The starting design is a 66-residue helical minibinder, and its target is a phage ABA sandwich domain-containing protein from Exiguobacterium.

Target sequence: METVKRIYYRESGRGIGQTFWWNRASQTIRAEDEENRLTASGERILTQDDLAFMDMWMKKYDLVAWETYPESVHEMLDGTDWTLEVTTNKQIICISKSNVYPPGWRNIRDALYRFFTSQASQEGQR

Starting design: SEAEDRQEIPLLMPAFDRAVANFKRTGGSKDAANALRMKRRLLKLFKELDPATYGAVDAELNRLLQ

A model of the two together, with the target as the first chain:
Amino acid sequence: METVKRIYYRESGRGIGQTFWWNRASQTIRAEDEENRLTASGERILTQDDLAFMDMWMKKYDLVAWETYPESVHEMLDGTDWTLEVTTNKQIICISKSNVYPPGWRNIRDALYRFFTSQASQEGQR
Amino acid sequence: SEAEDRQEIPLLMPAFDRAVANFKRTGGSKDAANALRMKRRLLKLFKELDPATYGAVDAELNRLLQ
């Protein structure tokens, strides 16, 4: 079974920015805002259900195919620049895009925000 | 640990190879940055695990990027 060992996620654009580093073995996070100021550091323990949900991404989404997802090189760069690096027990996947959003990207992004920030959406508000 | 670091090299090499192939296909700056990031991570591991070969690995990774 493929399991997620480390996550790096960065996004930026129009005054919004966040960077996450998370390590499964140590259950630690490091987070920075758009000005690269440290906003979180230390333990971030996810539930077994959250960890299983994260591992299911490897089955649900073809993340390697996201690495070659077509660029819109002539579109405005005022949207979101984002990088997602996922390290598993089997591979390292590194995706970096500008204003390009493969199907499923928002689901992963929203889950990362829920897992790793105090600004995560409350489930009852949807 | 040194054992975990040695296990990462066989994962990083395919990621580097894909990033280089993507950069050669597109010429895009994000694809170049990904390839360089994979190169830097590989070089950091070789500097820690086998410093005698670091220079040769650096030269080979640069050659593959061309």

The binder lays two helices against a site made mostly of strands. From helix 1, L11, L12 and A15 gather around the target's I92, while E8 and R18 form salt bridges with the target's R6 and E67. From helix 2, N34 and M38 rest on the target's C94, R37 and R41 pair with its E85, and K30 lies along its S96, K97 and S98.

Every structure and outcome here comes from computation, not from an assay. Each variant is a mutation of the running best, initially the starting design, and is compared with it.

## N34->D

What is the expected effect of N34->D on binding?

Prediction: Binding is greatly diminished. Like asparagine, the aspartate on helix 2 touches the target's C94, and it adds a hydrogen bond to S96. That bond probably cannot repay the cost of partly burying a negative charge. The mutation is dropped.

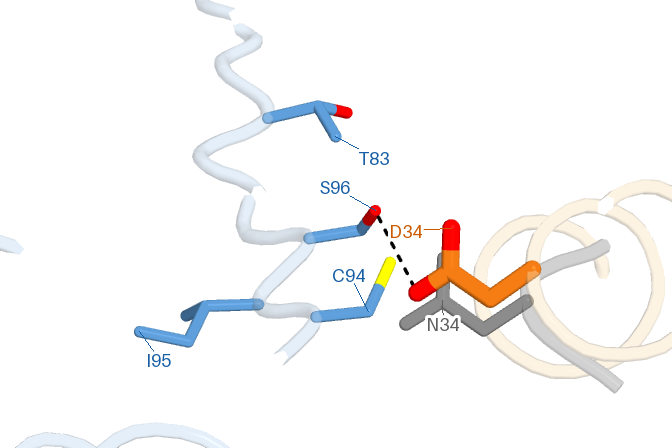
N34->D near the target's C94 and S96, with the old side chain gray, the new one orange and target residues blue. These views use one predicted model apiece and draw its polar contacts as dashes; only those that persist from model to model count as bonds in the text.

## R18->N

In which direction, if any, does R18->N move binding?

Prediction: Sharply downward. Arginine reaches from helix 1 to the target's E67 and also hydrogen-bonds to the backbone of its I92. The variant has no reliable modelled placement, perhaps because asparagine is too short and lacks the charge. R18 stays.

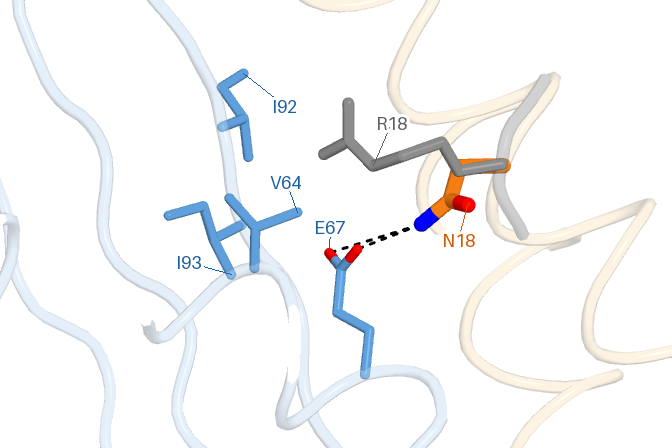
R18->N beside the target's V64, E67, I92 and I93.

## A21->K

Does A21->K strengthen, weaken or preserve binding?

Prediction: It roughly preserves it. Neither alanine nor lysine makes lasting contact with the target from this helix 1 position, so the added charge apparently finds no partner. The running best is unchanged.

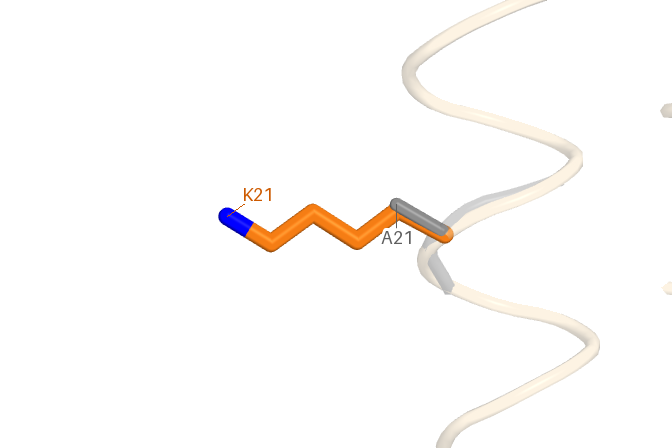
A21->K, with no target residue close enough to draw.

## L61->V

Does the L61->V variant lose affinity for the target?

Prediction: No, affinity is about the same. Both side chains sit on helix 3, without steady target contact. Elsewhere, the binder's K30 now touches the target's D81, to no evident benefit. Leucine is kept.

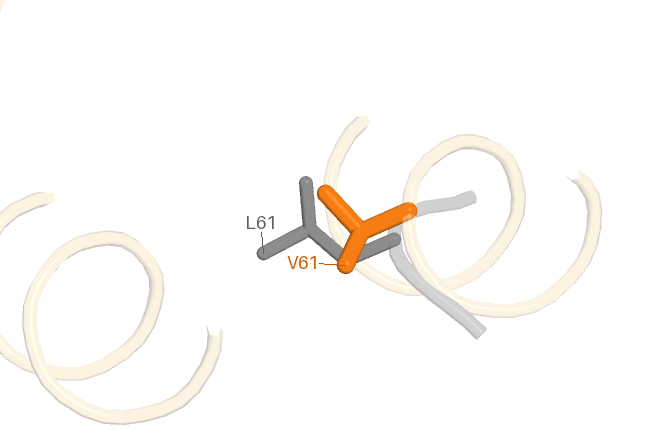
L61->V, with no target residue within drawing range.

## K30->R

What should K30->R do to binding?

Prediction: It has essentially no effect. Arginine keeps lysine's contacts with the target's S96, K97 and S98 and adds a salt bridge to D81. The binder's N22 also gains a hydrogen bond to the backbone of the target's E67. More contacts need not make a better design, and K30 remains.

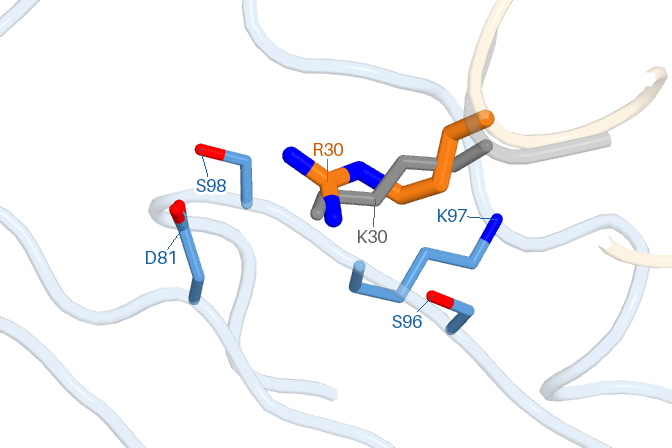
K30->R among the target's D81, S96, K97 and S98.

## M38->Q

Which way does binding go with M38->Q?

Prediction: Downward. Methionine on helix 2 rests against the target's C94, whereas glutamine only grazes C94 and E85. The two are similar in length, which suggests that methionine's nonpolar character is what suits this spot. M38 is retained.

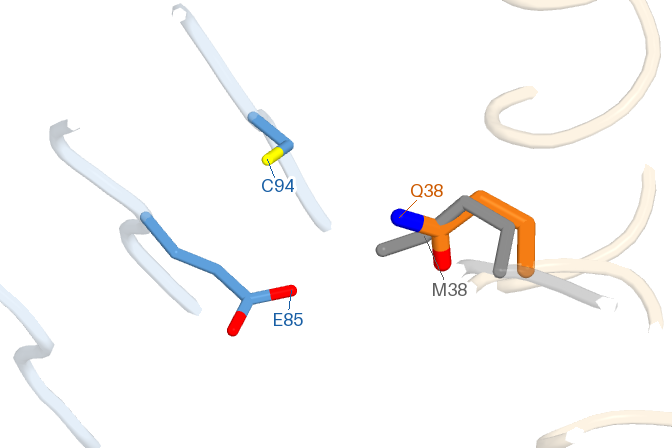
M38->Q next to the target's E85 and C94.

## R18->K

Is binding stronger, weaker or unchanged with R18->K?

Prediction: Weaker. Lysine keeps both the salt bridge to the target's E67 and the hydrogen bond to its I92 backbone. It also leans on E67, and the binder's N22 bonds to that residue's backbone. These contacts do not explain the decline, though arginine's broader tip may bridge the two partners better. Arginine stays.

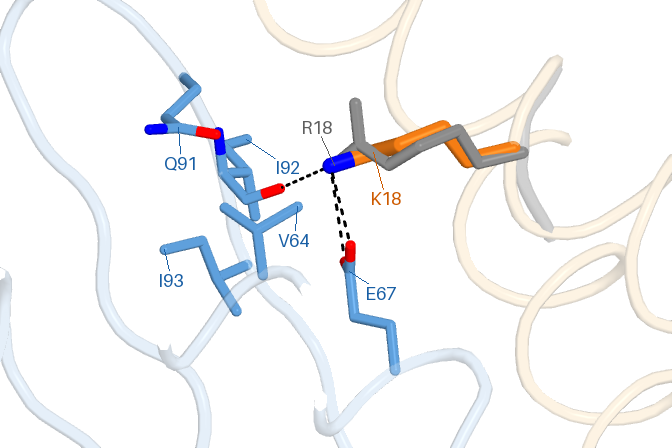
R18->K near the target's V64, E67, Q91, I92 and I93.

## E8->D

Does E8->D cost the binder affinity?

Prediction: No, affinity is largely preserved. The shorter acid on helix 1 gives up glutamate's contact with the target's I92 but still pairs with R6, so the lost packing seems dispensable. The running best keeps E8.

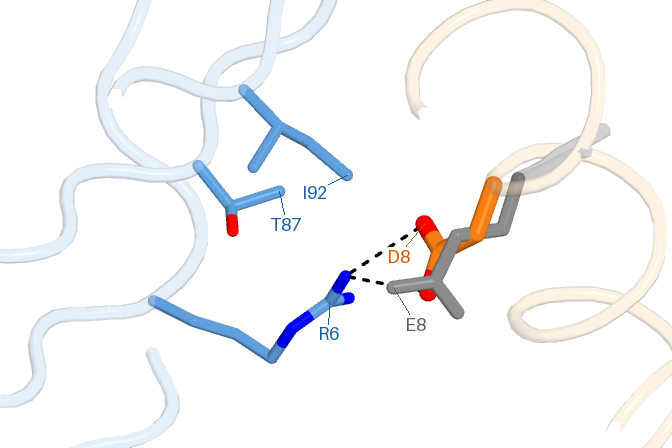
E8->D with the target's R6, T87 and I92.

## R41->N

How is R41->N expected to affect binding?

Prediction: It diminishes binding. Arginine on helix 2 pairs with the target's E85 but lies near the like-charged R6. Asparagine loses steady contact altogether, although the binder's K30 picks up the target's D81. The salt bridge appears to be worth more than the repulsion costs, and R41 remains.

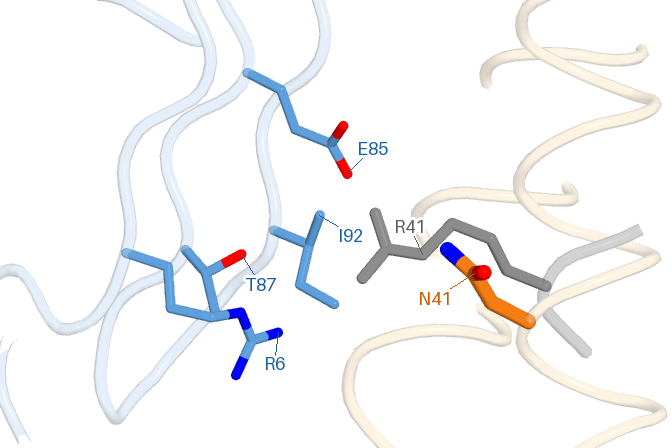
R41->N near the target's R6, E85, T87 and I92.

## L11->W

For L11->W, what is the direction of any change in binding?

Prediction: Steeply downward. Leucine on helix 1 nestles against the target's K90, Q91 and I92. With tryptophan, the binder cannot be placed with confidence, possibly because the double ring is too bulky there. The variant is set aside.

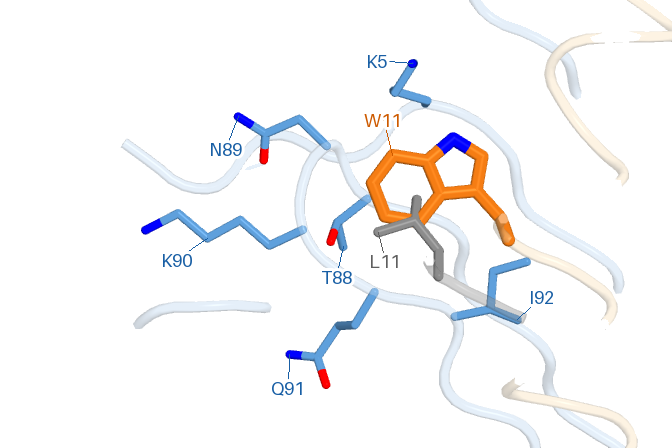
L11->W beside the target's K5 and residues T88 through I92.

## L11->F

By best estimate, does L11->F strengthen, weaken or preserve binding?

Prediction: It weakens it. Phenylalanine keeps leucine's three target neighbours and reaches N89 too, while the binder's R37 comes to touch the target's Y8. The contacts give no clear cause, but a flat ring may fit less well than a branched chain. Leucine is kept.

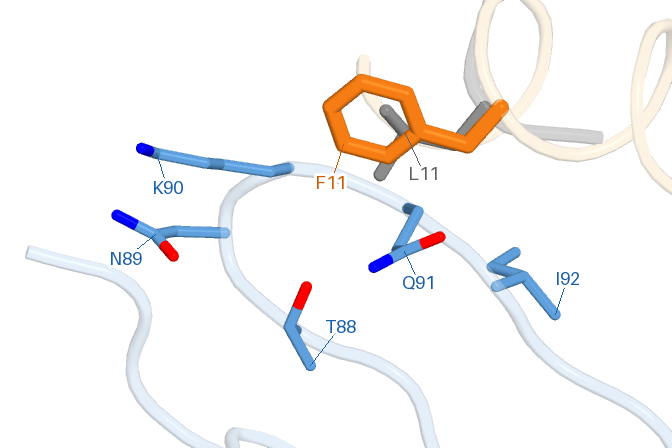
L11->F against the target's T88, N89, K90, Q91 and I92.

## K30->Y

Is affinity lost with K30->Y?

Prediction: Yes, it falls. Tyrosine hydrogen-bonds to the target's D81 and packs against D81, S96 and S98, but loses K97. The binder's R37 again meets the target's Y8. Since arginine is tolerated at position 30, a flexible, positive side chain seems preferable near the acidic D81. K30 stays.

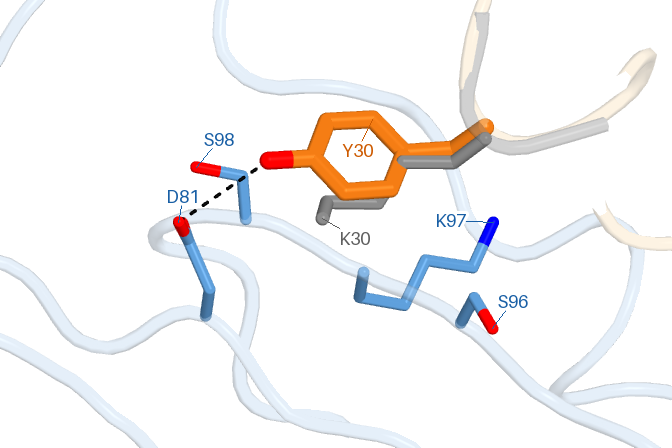
K30->Y among the target's D81, S96, K97 and S98.

## R18->A

What effect on binding is expected from R18->A?

Prediction: A large loss. Alanine can supply neither the salt bridge to the target's E67 nor the side-chain bond to its I92 backbone, and no dependable pose emerges. With asparagine and lysine also faring worse, both charge and arginine's shape seem to count. R18 is retained.

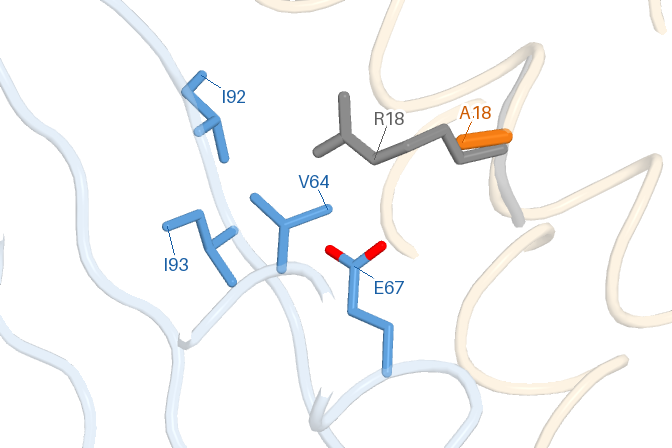
R18->A laid onto the earlier design's pose, near the target's V64, E67, I92 and I93.

## R37->Y

In which direction does R37->Y shift binding, if at all?

Prediction: Upward. Arginine's salt bridge from helix 2 to the target's E85 becomes a hydrogen bond, and tyrosine also packs against E85 and C94. The ring plausibly covers the strand surface better, while the binder's R41 remains available to balance the acid. This variant becomes the running best.

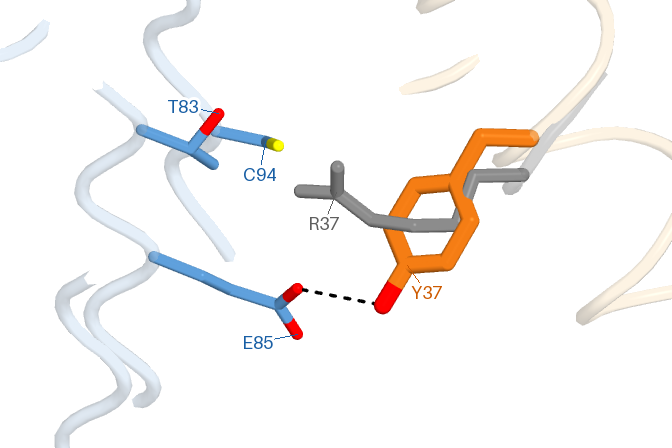
R37->Y beside the target's T83, E85 and C94.

## L11->S

Does L11->S leave binding stronger, weaker or intact?

Prediction: Much weaker. Serine still touches the target's Q91 and I92 but loses K90, and it offers little nonpolar surface. Taken with the two aromatic variants, this points to a site that suits a medium-sized hydrophobic residue. The running best keeps L11 and Y37.

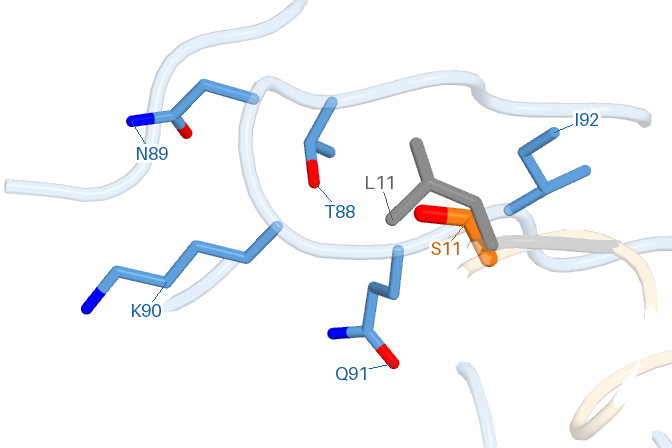
L11->S near the target's T88, N89, K90, Q91 and I92.

## N34->I

Does the N34->I variant give up affinity?

Prediction: No, it gains affinity. In the running best, asparagine only brushes the target's C94, whereas isoleucine packs against both C94 and S96. Together with the aspartate result, this suggests that the patch rewards nonpolar cover over hydrogen bonding. I34 joins Y37 in the new running best.

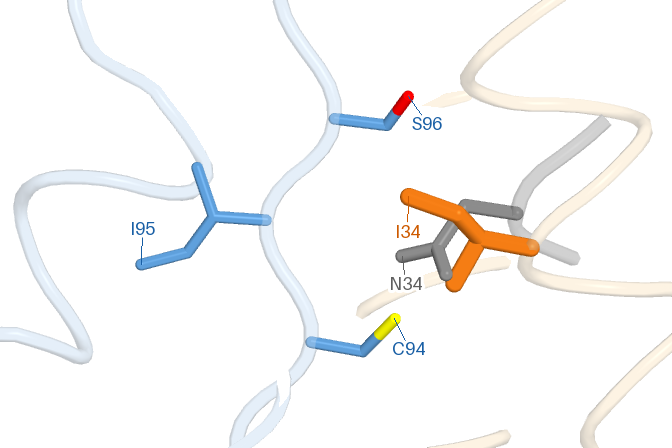
N34->I against the target's C94, I95 and S96.

## L12->S

What is L12->S expected to do to binding?

Prediction: It greatly diminishes binding. Leucine on helix 1 presses on the target's I92, and with serine the model finds no trustworthy arrangement. A small polar side chain probably leaves that hydrophobic contact unfilled. L12 stays.

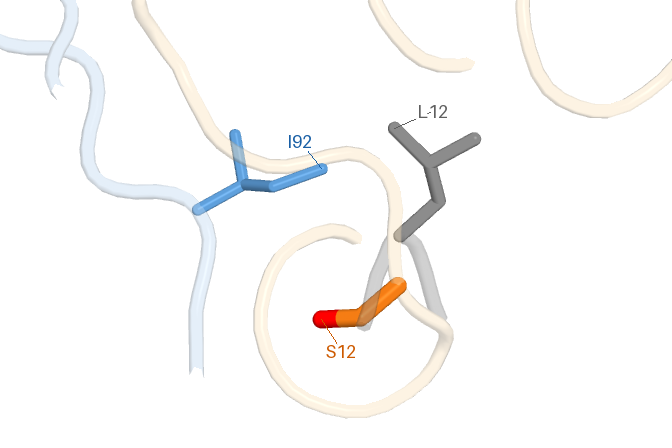
L12->S laid onto the earlier design's pose, beside the target's I92.

## The resulting design

The best design overall is N34->I + R37->Y, which is predicted to bind far better than the start, with a confidently modelled interface. In this model, the binder's I34 and M38 cover the target's C94, and its Y37 packs on and hydrogen-bonds to the target's E85.

Final sequence: SEAEDRQEIPLLMPAFDRAVANFKRTGGSKDAAIALYMKRRLLKLFKELDPATYGAVDAELNRLLQ

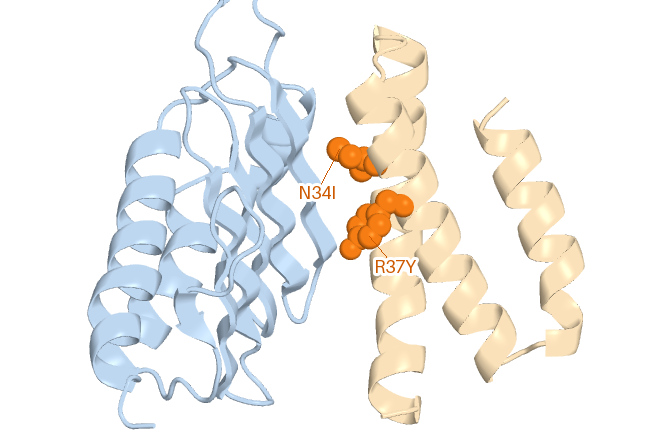
The final complex, with the target pale blue, the binder pale orange and the side chains of N34->I + R37->Y as orange spheres.

## What this target wants

The predictions favor nonpolar cover over two target residues, I92 and C94. Around I92, that means leucines at binder positions 11 and 12, alongside the untested A15. Over C94, it means isoleucine at 34 and methionine at 38, with tyrosine at 37 lying against the neighbouring E85.

Around these patches, the predictions favor arginine at binder position 18 for the target's E67 and I92 backbone, and arginine at 41 for its E85. Lysine or arginine serves at 30, and either acid at 8 pairs with the target's R6. Positions 21 and 61 make no steady contact and tolerate the changes tried.

The changes predicted to hurt are aromatic rings at binder positions 11 and 30, serine at 11 or 12, aspartate at 34, glutamine at 38, and shorter replacements for R18 or R41. An added hydrogen bond or salt bridge does not by itself promise better predicted binding, and both gains come with closer packing on the target's strands.